# A Nanobody Against the Helical Face of a DUF4286 Protein

A proline set within a helix, with a phenylalanine beside it, marks this site on a DUF4286 domain-containing protein from Bacteroidota. Every structure and binding outcome here comes from computation, not from measurement.

Target sequence: MLIFNTTYLVENEFYPQWINWVQESLIPFMMSTAGFSEPQIAKVLSGESVKETSYSVQFKISDKNALNDWMRQYGEDFAKLCSANFGNHVLFFSTMLELINDDK

Starting nanobody: QVQLQESGGGLVQAGGSLRLSCAASGNINDFILFGWYRQAPGKEREFVAGIRDDDTNYADSVKGRFTISRDNAKNTVYLQMNSLKPEDTAVYYCAAYSTDGGRAYWGQGTQVTVSS

Predicted complex (target, then binder):
Amino acid sequence: MLIFNTTYLVENEFYPQWINWVQESLIPFMMSTAGFSEPQIAKVLSGESVKETSYSVQFKISDKNALNDWMRQYGEDFAKLCSANFGNHVLFFSTMLELINDDK
Amino acid sequence: QVQLQESGGGLVQAGGSLRLSCAASGNINDFILFGWYRQAPGKEREFVAGIRDDDTNYADSVKGRFTISRDNAKNTVYLQMNSLKPEDTAVYYCAAYSTDGGRAYWGQGTQVTVSS
Repeated sequence: MLIFNTTYLVENEFYPQWINWVQESLIPFMMSTAGFSEPQIAKVLSGESVKETSYSVQFKISDKNALNDWMRQYGEDFAKLCSANFGNHVLFFSTMLELINDDK
Repeated sequence: QVQLQESGGGLVQAGGSLRLSCAASGNINDFILFGWYRQAPGKEREFVAGIRDDDTNYADSVKGRFTISRDNAKNTVYLQMNSLKPEDTAVYYCAAYSTDGGRAYWGQGTQVTVSS
């Protein structure tokens, strides 16, 4: 079981538009493309500043083959979706995590 | 501006069938992906089915019972719902994502009620 994590560095005044976009565009997009489940949105508590805050948006996916297939088909669309609305006010990077203590 | 309109909802007995339609204003080929979502009272909106070209994806709870399809000539996406269960009761929403990216466009929703 893998986690597809994207960390967003969000200028604080853009948070209302960003969180609405996450809930109304990003999560629905990801859920419709393949095999992702259990979307989670979390605020990163370390590294906060007056100007900006980091947030993690995570999805579970079954295995590396499923994730690689998704990246090939939708990776560019995902990058366009993430970068289209906020310019430099929201920066992002993705990481792929493997669950070590997953008993499913 | 793109607008989506769902239709075909209603009241049906368990085991029955309904076909939902999502009519798009504008060119359906401007969108890379269409999806059906549903929200039951007191629950979060959840994914039901998605289609990109001929590739389809389904939530596990509906696999084998629901079929998503598209008709580009009619600018319409369909959800055929068979073997309906009371837990399928929800407002069903259509959504579309453009090739230019950036956002989803949502319909207004259509109510599906499955009685036991």

Numbering runs sequentially along each chain, without an antibody scheme. All mutations are in the binder, and each mutant is built from and compared with the baseline, the best design so far.

At the start, binder Tyr37, Tyr97 and Trp106 gather around that proline, target Pro28. Binder Phe47 rests on target Met31 and Ser32, and binder Arg45 forms a salt bridge with target Glu24.

## The CDR2 and CDR3 flanks

Q: Binder Arg52 pairs with target Asp77, lies against Tyr74 and hydrogen-bonds to the Gln73 backbone. Binder Gly101 grazes target Ala84, and the binder's Gly102 backbone bonds to target Trp21 and Asn85. What does R52L/G101L/G102W do?

A: Predicted affinity falls sharply, and no reliable pose emerges. A lost salt bridge or crowding in CDR3 could be responsible.

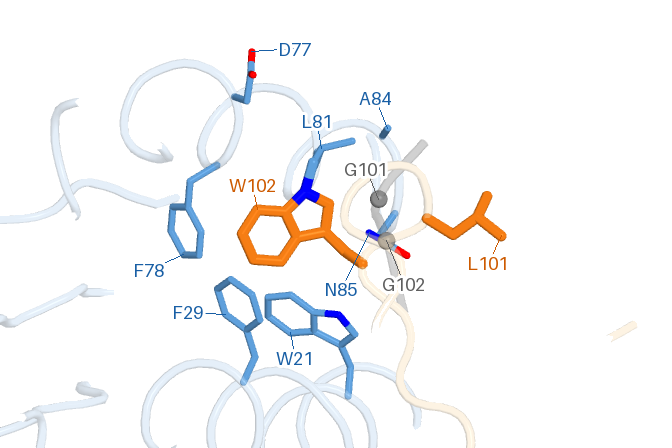
G102W and G101L, with old side chains gray, new ones orange, and target residues, including Trp21, Leu81 and Asn85, blue. Each close-up shows one of several predicted models, with close polar atoms joined by dashes; the text counts only contacts that most of the models share.

Q: What about G102V alone, at the glycine that bonds to target Trp21 and Asn85?

A: It ranks far lower and cannot be placed with confidence. The loop probably needs glycine's small size or its unusual backbone freedom.

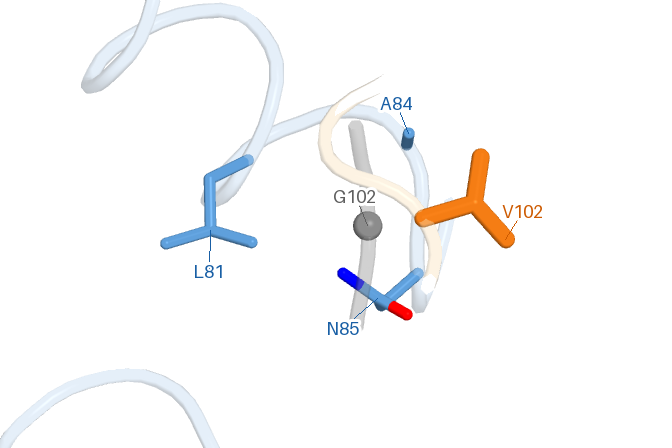
G102V beside target Leu81, Ala84 and Asn85.

Q: Binder Leu33 covers target Phe29 and Ser32, binder Asn57 bonds to the target's Ser32 backbone and meets Ala34, and binder Arg103 skims target Ser25, Leu81 and Asn85. How does L33H/N57Y/R103Q fare?

A: It comes out behind in the prediction. Binder His33, Tyr57 and Gln103 hydrogen-bond to target Ser32, Tyr74 and Asn85, respectively. Yet target Phe29 loses the leucine's cover and its bond from binder Tyr97, which the new polar contacts may not repay.

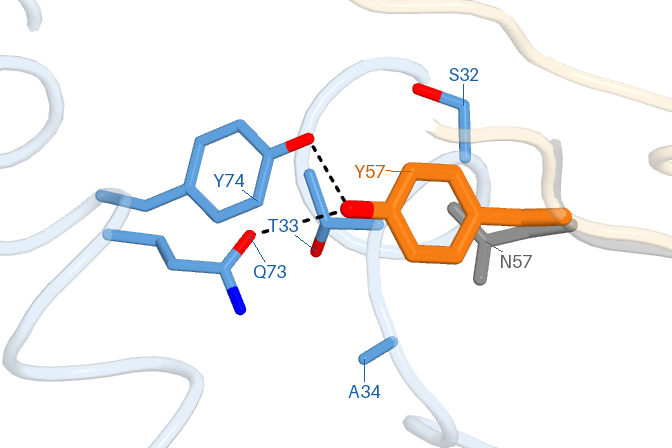
N57Y near target Thr33, Ala34 and Tyr74.

Q: Binder Tyr97 sits on target Pro28 and Phe29 and bonds to the latter's backbone. What if R52N/N57F/Y97I changes it, along with the partners of target Asp77 and Ser32?

A: The predicted effect is strongly negative, leaving the pose uncertain. Removing a central ring and polar anchors together may cost too much.

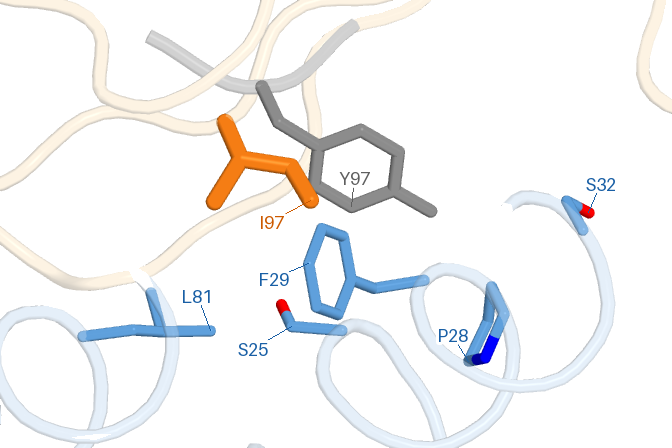
Y97I among target Ser25, Pro28 and Phe29.

Q: And if R52K/N57E/Y97D puts charges at those same contacts with target Asp77, Ser32 and Pro28?

A: Predicted affinity is much lower, with no dependable pose. Lysine preserves the positive charge, but aspartate probably suits the nonpolar proline and phenylalanine poorly. Its share of the loss is unknown.

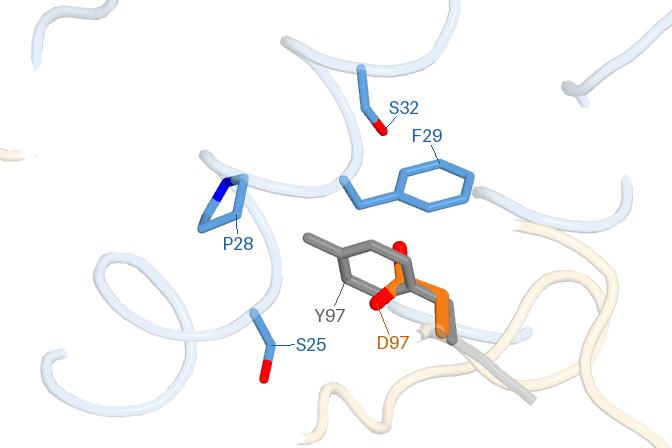
Y97D, laid onto the baseline pose, near target Pro28 and Phe29.

## The loops along the helices

Q: Binder Gly101 only brushes target Ala84. What follows from G101Y?

A: The ranking is about level, so the baseline stays. The tyrosine hardly reaches target Ala84 and Asn85. Binder Thr99 gains contact with target Asp77 and Lys80, perhaps offsetting the loss of binder Tyr97's hydrogen bond.

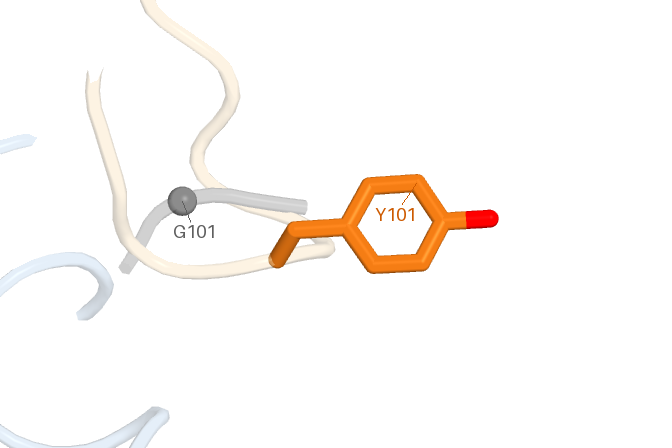
G101Y, with the old binder laid onto the new pose and no target residue close enough to draw.

Q: Binder Gly50 lies just within reach of target Ser32. What happens when G50F/Y97H/G102S alters it, the ring on target Pro28 and the glycine at target Trp21?

A: The mutant comes out far behind in the prediction, without a convincing pose. Even serine may be too much at position 102, though either other mutation could explain the result.

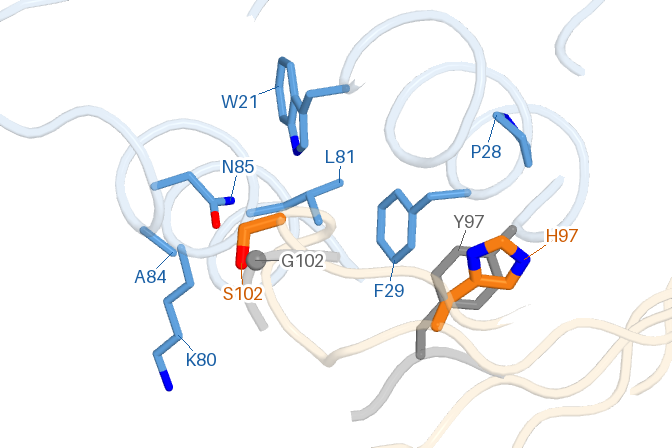
Y97H and G102S, laid onto the baseline pose, with target Trp21, Pro28, Phe29 and Asn85.

Q: Binder Asp100 has no consistent target partner. Does D100E matter?

A: Predicted affinity is essentially unchanged, and the mutation is not kept. Glutamate finds no partner either. Contacts shift elsewhere, with binder Ile32 reaching target Phe29 and binder Tyr97 losing its hydrogen bond.

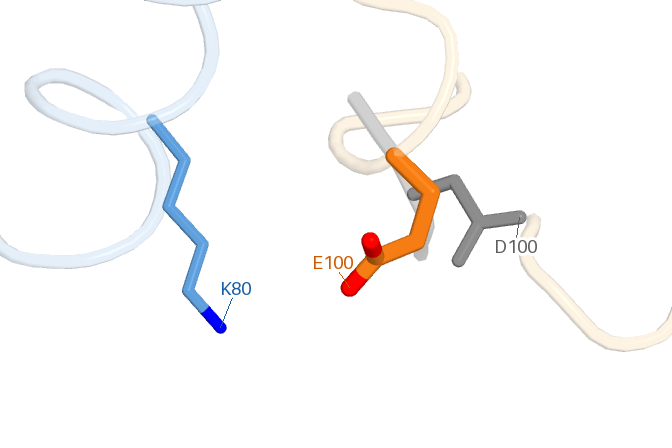
D100E near target Lys80.

Q: What does L33P do to the CDR1 leucine lying on target Phe29 and Ser32?

A: The mutant ranks lower. Proline keeps the contact with target Phe29 but loses Ser32, suggesting that leucine's reach is useful.

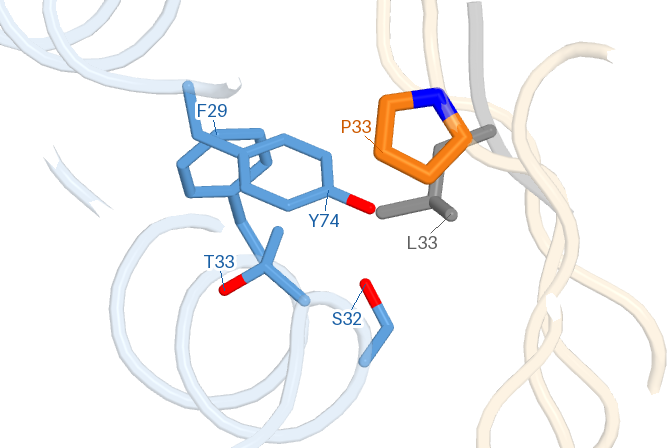
L33P beside target Phe29 and Ser32.

Q: Leucine branches farther from the backbone than valine. How does G102L fare at the contact with target Trp21 and Asn85?

A: Predicted affinity falls steeply, and the pose is unresolved. The difficulty seems to extend beyond valine's shape.

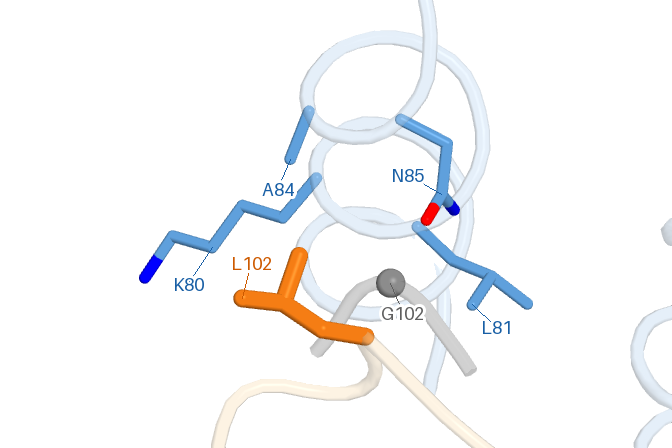
G102L near target Leu81, Ala84 and Asn85.

Q: Binder Ile32 leans on target Asp77, binder Tyr97 covers target Pro28 and Phe29, and binder Asp100 is free. What comes of I32V/Y97F/D100E?

A: Predicted affinity rises greatly, and this becomes the baseline. Binder Val32 and Phe97 retain the old packing, while Glu100 grazes target Ala84. Binder Tyr37 gains a bond to target Ser32, and binder Thr99 settles against target Asp77 and Lys80. Shedding a hydroxyl may make the ring easier to bury, but no single mutation can take the credit, and D100E alone is neutral.

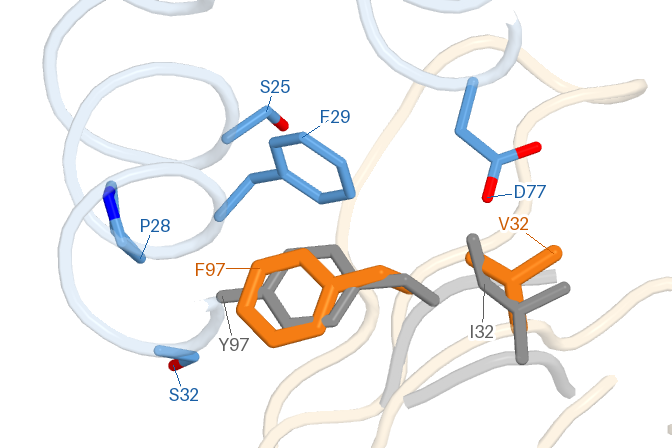
Y97F and I32V with target Pro28, Phe29 and Asp77.

Q: Binder Gly35 makes only glancing contact with target Ser32. What does G35L bring?

A: The predicted effect is strongly negative. Leucine presses on target Ser32, but binder Leu33 and Tyr37 lose that residue, and binder Val32 leaves target Asp77. The added bulk probably acts as a wedge.

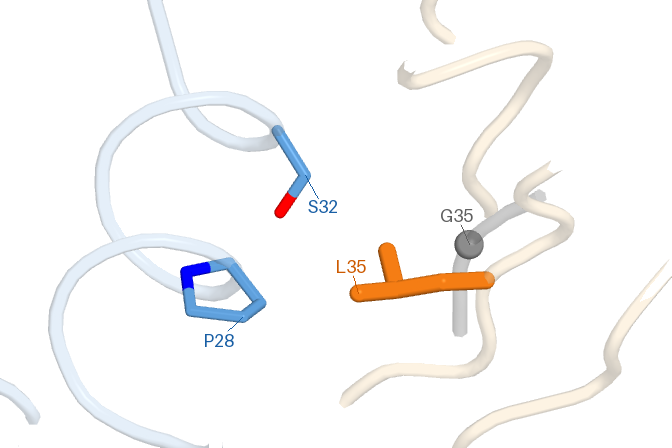
G35L beside target Pro28 and Ser32.

## The rim of the site

Q: In this baseline, binder Gly101 skims target Ala84 and Asn85. What does G101Y do here?

A: It ranks higher and is carried forward. Its backbone bonds to target Asn85, although binder Arg45 loses a bond to the target's Gln23 backbone. The ring may help by shaping the loop, in a way that apparently depends on the surrounding sequence, since it is neutral in the starting design.

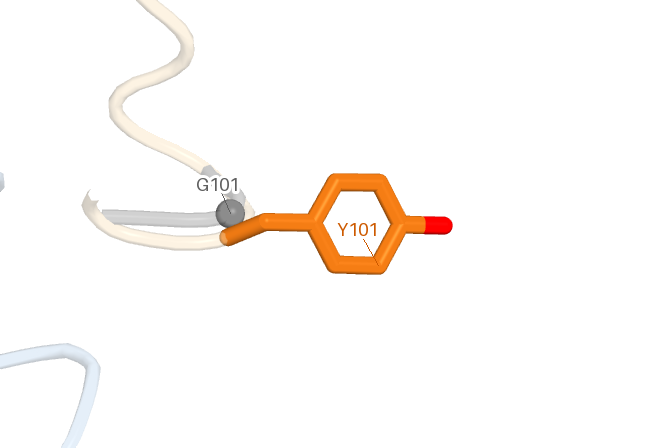
G101Y, with no target residue near enough to show.

Q: Binder Phe34 makes no lasting contact with the target. What is the effect of F34L?

A: The prediction hardly moves, and the baseline stands. Leucine also stays clear of the target. Binder Tyr101 loses its bond to target Asn85, so that bond alone may not explain the previous gain.

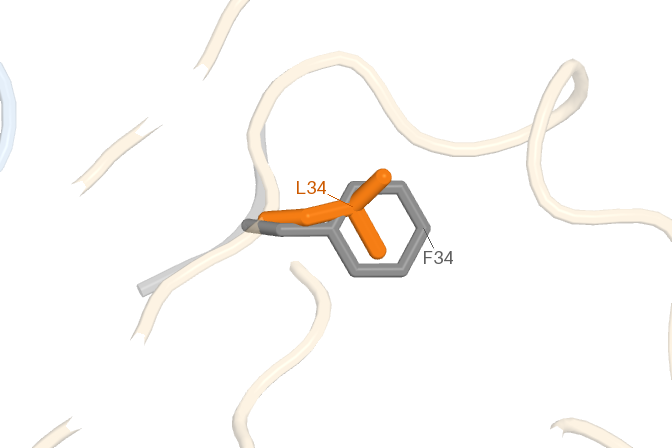
F34L, with no target residue within drawing range.

Q: Binder Gly102 still bonds to target Trp21 and Asn85. How does G102L behave in this altered loop?

A: Predicted affinity is far lower. Leucine meets target Leu81 and Ala84 and keeps the Trp21 bond, but loses Asn85. Binder Val32, Tyr37 and Thr99 also give up contacts, as though making room displaces the nanobody.

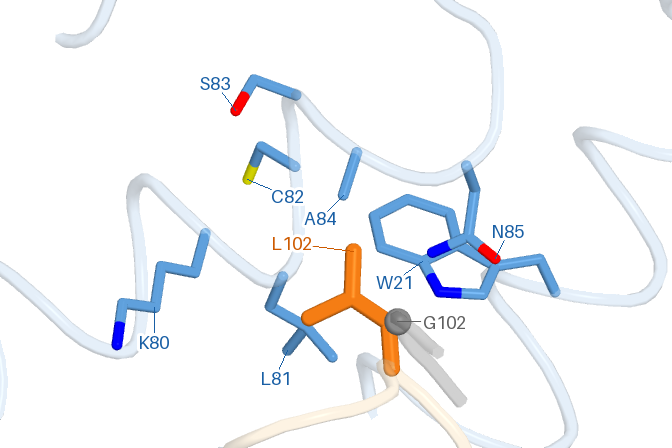
G102L among target Trp21, Leu81, Ala84 and Asn85.

Q: Binder Gly50 and Glu100 lightly touch target Ser32 and Ala84, respectively. What about G50T/E100F/G102V, which also changes the glycine at target Trp21?

A: It ranks far lower, with no trustworthy pose. G102V may be enough to explain this, given its effect alone in the starting design.

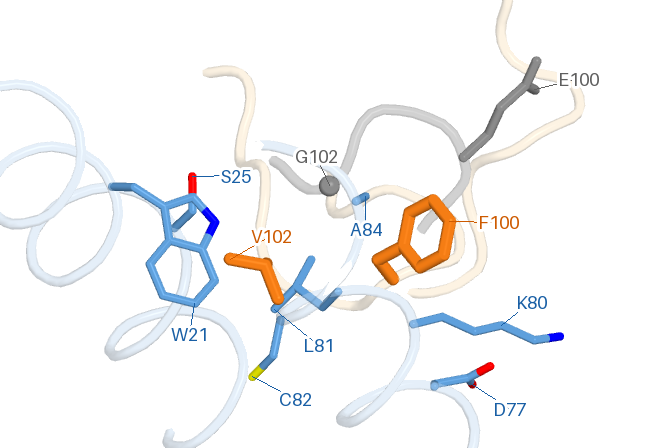
G102V and E100F, laid onto the baseline pose, near target Trp21, Lys80, Leu81 and Ala84.

Q: Binder Asp55 sits at the fringe of target Gln73 and Tyr74. Where does D55T land?

A: It ranks about the same and is set aside. Threonine makes equally faint contact, suggesting that this charge matters little. The bond from binder Tyr101 to target Asn85 disappears here too.

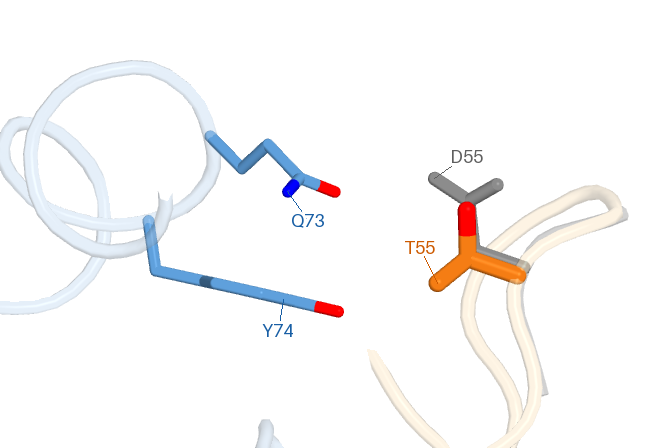
D55T beside target Gln73 and Tyr74.

Q: Binder Phe34, Asp53 and Asp54 all lack stable target contacts. What does F34L/D53R/D54T do?

A: It comes out ahead in the prediction and becomes the baseline. Of the new residues, only Thr54 even brushes the target, at Tyr74. Binder Arg52 trades target Gln73 and Asp77 for hydrogen bonds to Ser32 and Thr33. Binder Phe97 reaches target Ser25, while binder Tyr37 releases target Ser32. Since F34L alone is neutral, a less acidic or reshaped CDR2 is a plausible cause.

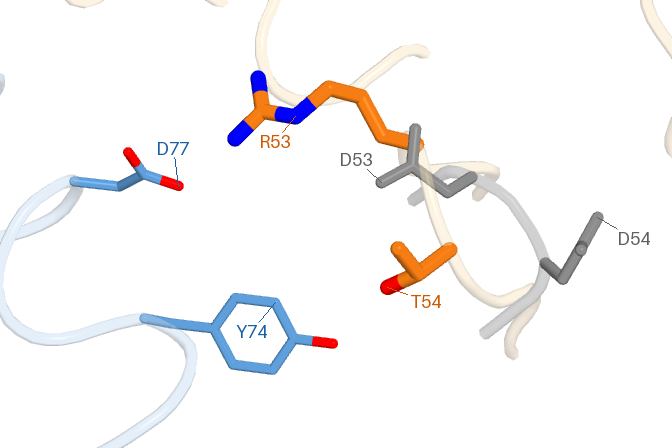
D54T and D53R near target Tyr74 and Asp77.

Q: The backbone of binder Gly102 now bonds to target Trp21. What happens with the flexible, unbranched side chain of G102M?

A: Predicted affinity falls a long way. Methionine reaches target Leu26, Phe29 and Leu81, but the Trp21 bond goes, and binder Val32 and Thr99 leave target Asp77. New contacts, including some from binder Arg52 and Tyr101, apparently cannot make up for the disturbed fit.

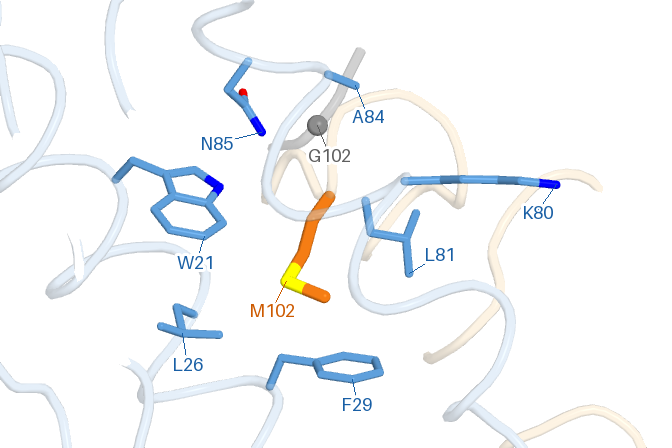
G102M among target Trp21, Leu26, Phe29 and Leu81.

## The whole interface

The best design carries I32V/F34L/D53R/D54T/Y97F/D100E/G101Y. Its interface is confidently modelled, and its predicted affinity is far higher than that of the starting nanobody.

Final sequence: QVQLQESGGGLVQAGGSLRLSCAASGNINDFVLLGWYRQAPGKEREFVAGIRRTDTNYADSVKGRFTISRDNAKNTVYLQMNSLKPEDTAVYYCAAFSTEYGRAYWGQGTQVTVSS

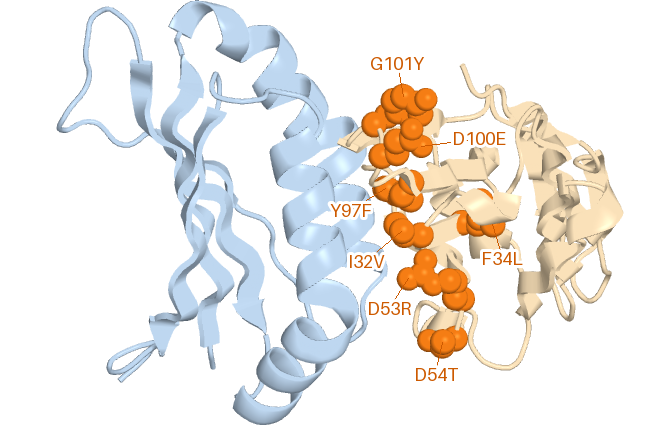
The final complex, with the target pale blue, the binder pale orange and the changed side chains as orange spheres.

The predictions favor an aromatic and nonpolar center: binder Phe97, Tyr37 and Trp106 around target Pro28, binder Leu33 on target Phe29, and binder Phe47 on target Met31. Around it, compact binder Val32 and Thr99 meet target Asp77, polar binder Arg52 and Asn57 bond to target Ser32, and binder Arg45 pairs with target Glu24. The framework contacts are never mutated, so their importance is inferred from the structures.

The rim is more permissive, accepting tyrosine at binder position 101 and a less acidic CDR2. The predictions disfavor proline at binder position 33, bulk at 35 and, less certainly, polar or nonaromatic replacements at 97. Above all, they favor glycine at 102, with its backbone bonded to target Trp21: every mutant that replaces it ranks far lower, even when the new side chain finds contacts of its own.